Engineer: The target is a PqqD family protein from Bacillota: MTINRKDNIVCRKIHGSYFLIDISDNYSGDKCSLYEVNQTGMFIWNNIDGNKTIFDLSQLLKDAIIDDIDIEILHNDVSEFVSTLIQKNFLEV

The starting nanobody is: QVQLVESGGGLVQAGGSLRLSCAASGFTVSDYTIAWYRQAPGKEREWVAAILALTGKPKYADSVKGRFTISRDNAKNTVYLQMNSLKPEDTAVYYCYVKIFEKYWGQGTQVTVSA

Co-folded model of the target and the binder:
């Protein structure tokens, strides 16, 4: 199963932290949804391109950042992060 | 410049407790997965615990589950390993580890658990 980023999600740096922001939230006057991401989260977000599975993203993370931790643990970590992004309506499935 | 400095090792009797600290500089500990490894004499270095960057959840090797707790203090840029119910088998040099493109290891801190 591949995943893709929604076009209306932007990244902004605020007070030294990065946030994913849904800029389409204008209809009700409510504040836009903000989701703080760290450097590893930014790495995963930047690699979501419509052509990668959660396993593909986990392998990229293992190769680039954490090569001594079991891929299954990384896969679960990425899967939880992706699930959160789906719940925030930042990703298409 | 990335640096990791471990402290808190020592000699303790079986059943005792120690808390290891890993003070980090040159990066923010909440940005990357931080892990503890250990190496006993004559053995390969083995993974012990990690605090995962994406979810902030701790993970443990089976041999230490329920006895060890990894945590971090973002204000102090420090990661901890609380080790309870220590066994002689836990005797090792404990290393803090991060990979940010390159692998970075601390110098290690000796933990010795006497029977």

How does it sit?

Analyst: The structures and binding outcomes here are all computed predictions, with nothing measured. Numbering runs sequentially along each chain. In the binder's CDR2, Leu54 nestles among target Thr40, Ile44, Asp77, Val78 and Phe81, while Thr55 hydrogen-bonds to target Asp77 and Lys57 pairs with target Glu80. CDR1 lies against target Asn38 to Thr40, and CDR3's Lys99 and Lys103 form salt bridges with Asp67 in a target loop.

Engineer: With that as the template, what does A53D+K59R do?

Analyst: It is predicted to impair binding. Binder Asp53 adds a hydrogen bond to target Thr40, and Arg59 a salt bridge to target Asp77, but the pose shifts and CDR1 loses contacts with target Asn38 and Gln39. Those contacts alone don't explain the result.

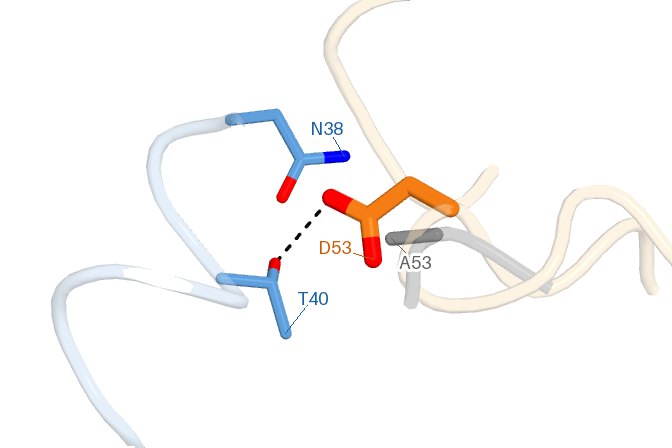
A53D beside target Asn38 and Thr40, with the old side chain gray, the new one orange and target residues blue. Only one of the repeated predictions is pictured each time, with dashes for its possible hydrogen bonds; some don't hold up in repeat predictions, and the text doesn't count them.

Engineer: What about Y32I+Y97A?

Analyst: This step is predicted to destabilize the complex greatly. Binder Tyr32 rests against target Gln39, which isoleucine only grazes, and Ala97 loses the tyrosine's light contact with target Asp67 and Asp68. Losing either ring may leave the interface underfilled.

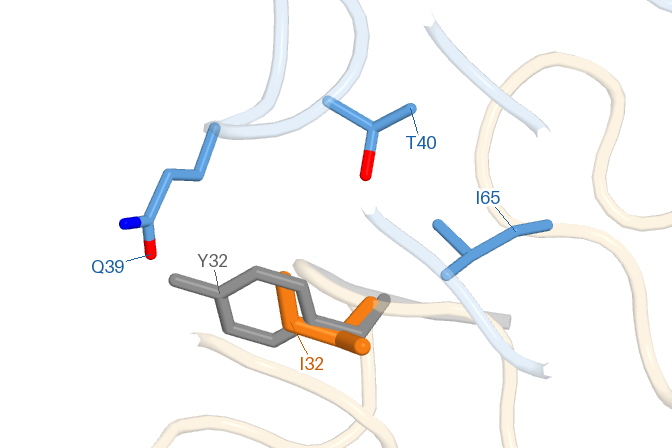
Y32I with target Gln39, Thr40 and Ile65.

Engineer: And Y32N+K57H?

Analyst: It is far less likely to bind, by the model, and has no reliable pose. Asparagine may cover target Gln39 poorly, and a shorter, mostly neutral histidine probably forfeits the salt bridge to target Glu80.

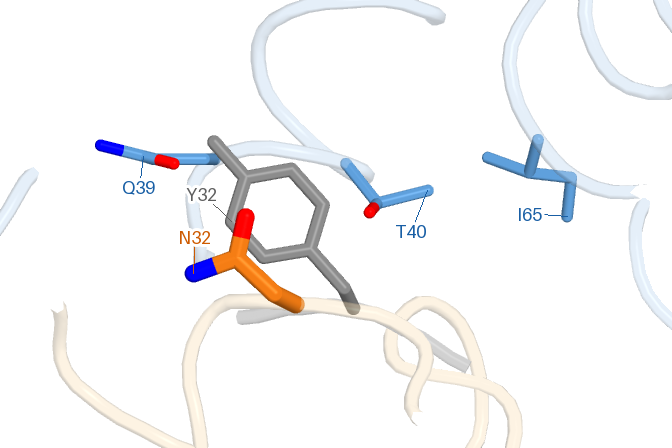
Y32N near target Gln39, Thr40 and Ile65.

Engineer: How does D31S+K103Y fare?

Analyst: It is predicted to diminish binding sharply, leaving the placement uncertain. In the template, binder Asp31 hydrogen-bonds to target Gln39's backbone, and Lys103 pairs with target Asp67. Serine may fall short, and tyrosine lacks the charge.

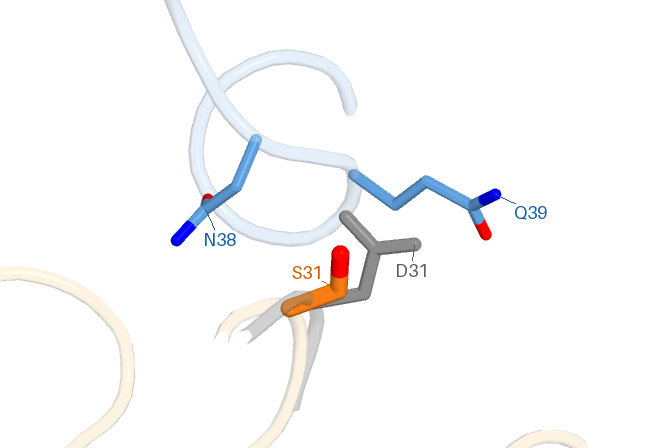
D31S beside target Asn38 and Gln39.

Engineer: What happens with S30D+L52V?

Analyst: It is predicted to be harmless but no gain, so the template stays. Binder residue 30 bonds to target Asn38 through its backbone, which aspartate preserves. Binder Val52 trades target Ile73 for Leu74, keeping a hydrophobic partner.

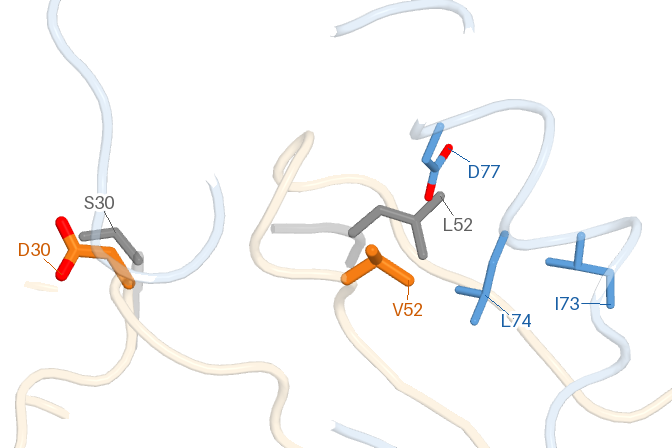
S30D+L52V with target Ile73, Leu74 and Asp77.

Engineer: And Y32L+L54F?

Analyst: That is predicted to be harmful. Binder Leu32 still meets target Gln39, and Phe54 keeps leucine's partners while adding target Gly41. However, binder Trp47 loses target Ile73, and Asp31 its bond to target Gln39, so accommodating the pair may cost contacts elsewhere.

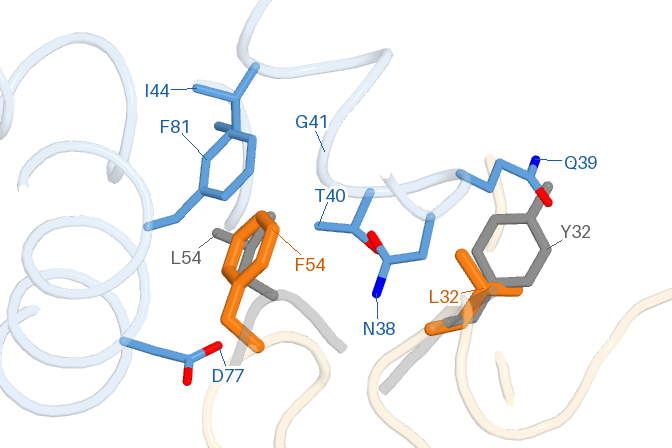
Y32L+L54F with target Gln39, Gly41, Ile44 and Phe81.

Engineer: What does L52I+A53D do?

Analyst: It is predicted to improve binding and becomes the template. The pose shifts, binder Ile52 exchanges target Ile73 for Leu74, and Asp53 hydrogen-bonds to target Thr40. Since A53D also appears in the first step, its value may depend on its companions, perhaps a β-branched neighbor.

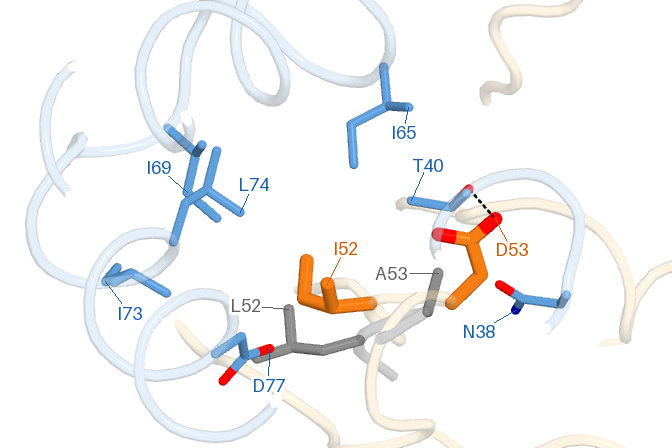
L52I+A53D with target Asn38, Thr40, Leu74 and Asp77.

Engineer: From there, what about D53Y+T55S?

Analyst: It is predicted to impair binding severely, with no dependable pose. Tyrosine may be too bulky where binder Asp53 meets target Thr40, and serine lacks the methyl that may help Thr55 sit against target Asp77.

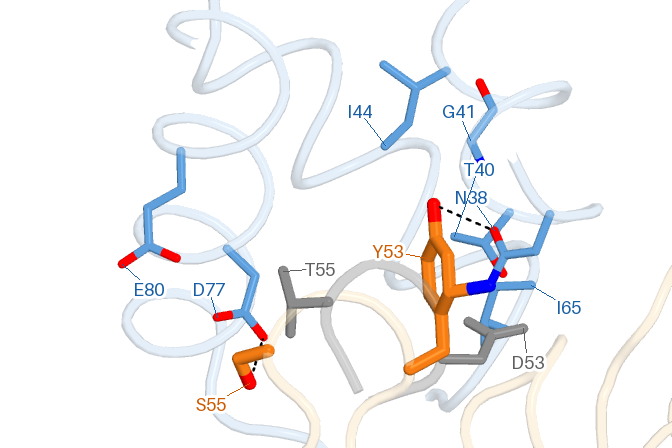
D53Y+T55S near target Asn38, Thr40 and Asp77.

Engineer: And I52N+T55H?

Analyst: The model finds it much less likely to bind and cannot place it confidently. Asparagine would put a polar group against target Leu74, while histidine removes the binder hydroxyl that bonds to target Asp77.

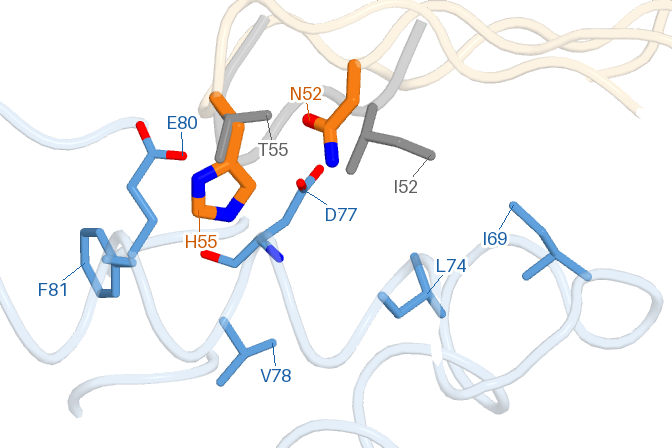
I52N+T55H laid onto the template's pose, near target Leu74 and Asp77.

Engineer: How about A35Q+K99F?

Analyst: It is predicted to be very harmful, and the pose is unresolved. Phenylalanine cannot replace binder Lys99's hydrogen bond to target Asp63's backbone. Glutamine may crowd target Ile66, which binder Ala35 just brushes.

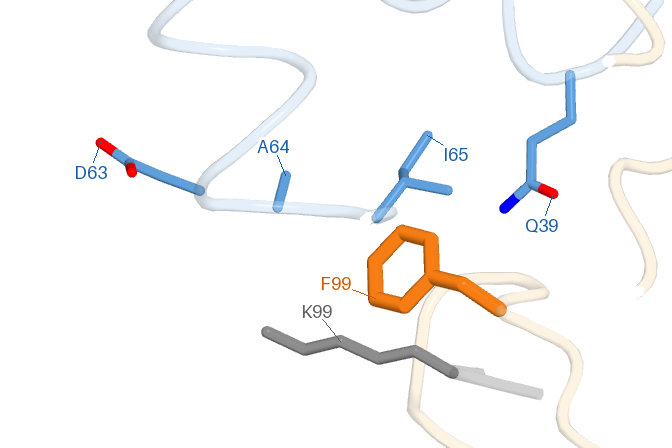
K99F beside target Asp63, Ala64 and Ile65.

Engineer: What comes of Y32F+L54V?

Analyst: It is predicted to destabilize the complex strongly, with no trustworthy placement. Binder Tyr32 only skims target Gln39 in this template, whereas Leu54 reaches target Ile44, Val78 and Phe81. Valine may be too short, though the lost tyrosine hydroxyl could also matter.

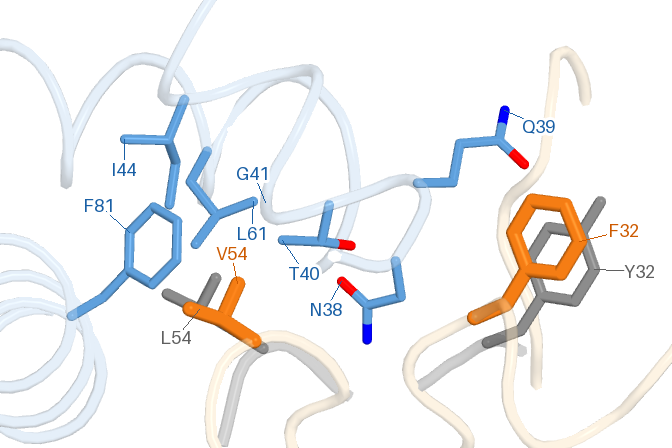
Y32F+L54V with target Gln39, Ile44 and Phe81.

Engineer: And T33F+L54F?

Analyst: This pair is predicted to diminish binding greatly, and no clear pose emerges. Binder Thr33 already touches target Ile65, and Leu54 fills the patch around target Phe81, so the rings may overcrowd the interface.

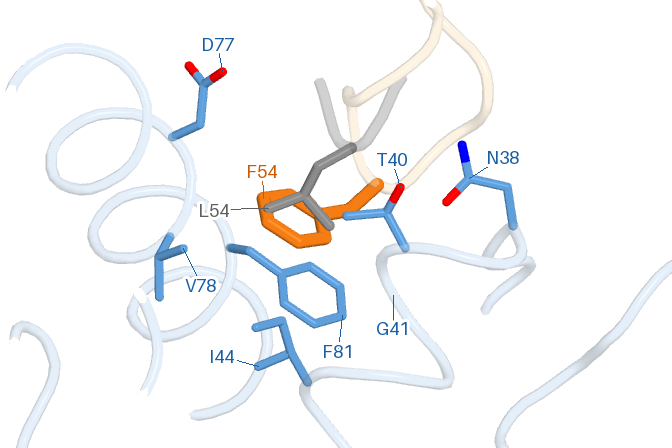
L54F among target Thr40, Ile44, Val78 and Phe81.

Engineer: What about T33I+I52L?

Analyst: It is far less likely to bind, by the model, and its orientation is uncertain. Binder residue 33 loses its hydroxyl and grows beside target Ile65, while residue 52 changes shape beside target Leu74. This recreates the first step's Leu52 and Asp53 pairing, but either change could be responsible.

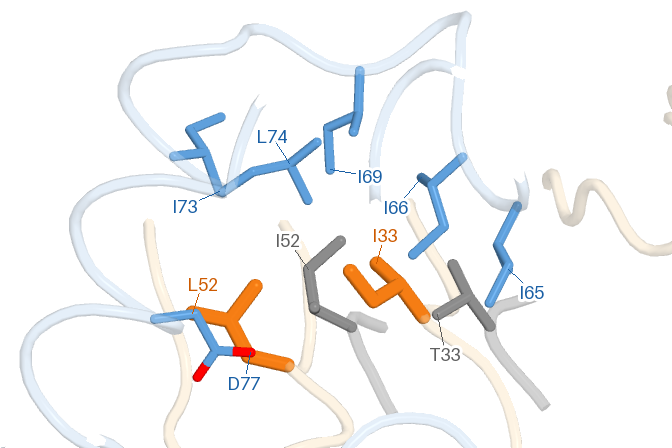
T33I+I52L near target Ile65, Leu74 and Asp77.

Engineer: How does A50M+D53G do?

Analyst: It is predicted to impair binding. Binder Met50 reaches target Ile69 and CDR1 regains contacts, but Gly53 keeps only the backbone bond to target Asn38. Losing its grip on target Thr40 may outweigh those gains.

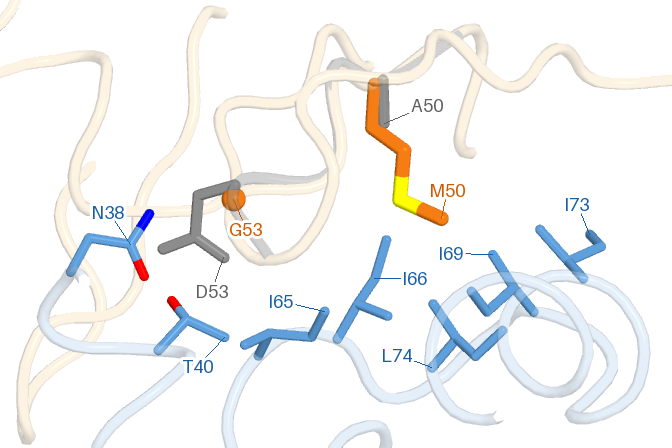
A50M+D53G with target Asn38, Thr40 and Ile69.

Engineer: And D53E+K57R?

Analyst: It is predicted to boost binding and becomes the template. The longer binder Glu53 hydrogen-bonds to the backbone of target Gln39 and Thr40, at a helix start where exposed amides plausibly welcome a carboxylate. Binder Arg57 keeps the salt bridge to target Glu80, with less packing. Neither change is isolated.

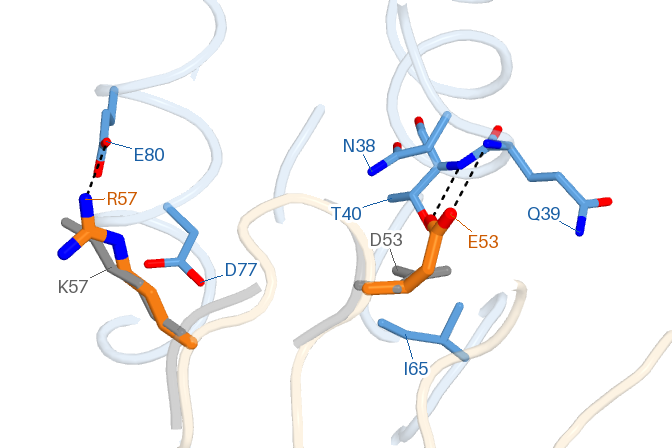
D53E+K57R with target Gln39, Thr40 and Glu80.

Engineer: What does D31E+L54D do?

Analyst: It is predicted to be highly harmful, with no settled pose. Binder Asp54 would bury a charge among target Ile44, Val78 and Phe81, near the target's acidic Asp77. That seems the likelier cause, though binder Glu31 could disturb the backbone bond to target Gln39.

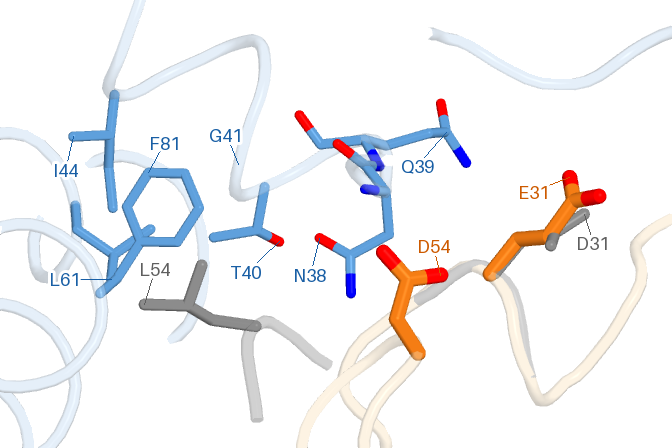
D31E+L54D laid onto the template's pose, near target Gln39, Ile44 and Phe81.

Engineer: And E53D+K59R?

Analyst: It is predicted to stabilize the complex and is carried forward. Binder Asp53 gives up glutamate's bonds to the target backbone but hydrogen-bonds to target Asn38 and Thr40. Binder Arg59 keeps lysine's partners, target Ile73 and Asp77. Binder Tyr32 gains a bond to target Gln39 and Ile52 reaches target Ile65, suggesting a better overall fit.

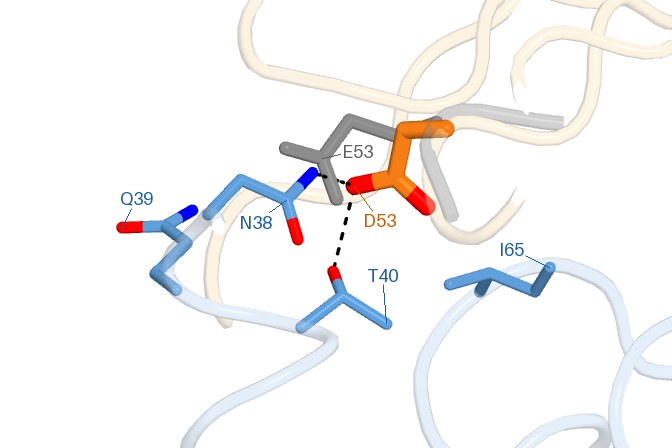
E53D beside target Asn38, Gln39 and Thr40.

Engineer: Which design comes out best?

Analyst: This template, L52I+A53D+K57R+K59R, is predicted to improve binding greatly over the start: QVQLVESGGGLVQAGGSLRLSCAASGFTVSDYTIAWYRQAPGKEREWVAAIIDLTGRPRYADSVKGRFTISRDNAKNTVYLQMNSLKPEDTAVYYCYVKIFEKYWGQGTQVTVSA

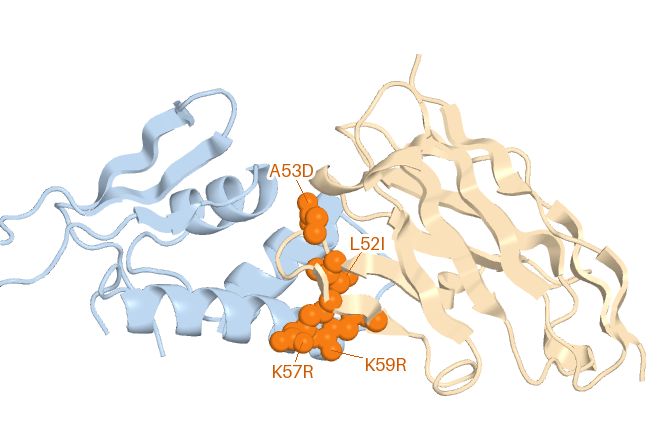
The whole final complex, target pale blue and binder pale orange, with side chains that differ from the start as orange spheres.

Engineer: So what does this target want?

Analyst: The predictions favor an interface centered on the binder's CDR2: Ile52 against target Ile65 and Leu74, an acid at 53 beside target Asn38 and Thr40, and Leu54 against target Val78 and Phe81. Binder Thr55 and Arg59 offer a hydroxyl and a positive charge to target Asp77, and Arg57 pairs with target Glu80. Around these, binder Tyr32 holds target Gln39, while the binder's Thr33, Tyr37, Trp47, Tyr97, Lys99 and Lys103 line the target from Asp63 to Ile73.

They disfavor resizing or charging binder Leu54, a polar residue at 52, tyrosine or glycine at 53, added bulk at 33, and removing Tyr32 or the interface's positive charges. Each warning is inferred from paired changes, and context matters: A53D+K59R is predicted to harm the starting design, yet belongs to the best one alongside Ile52 and Arg57.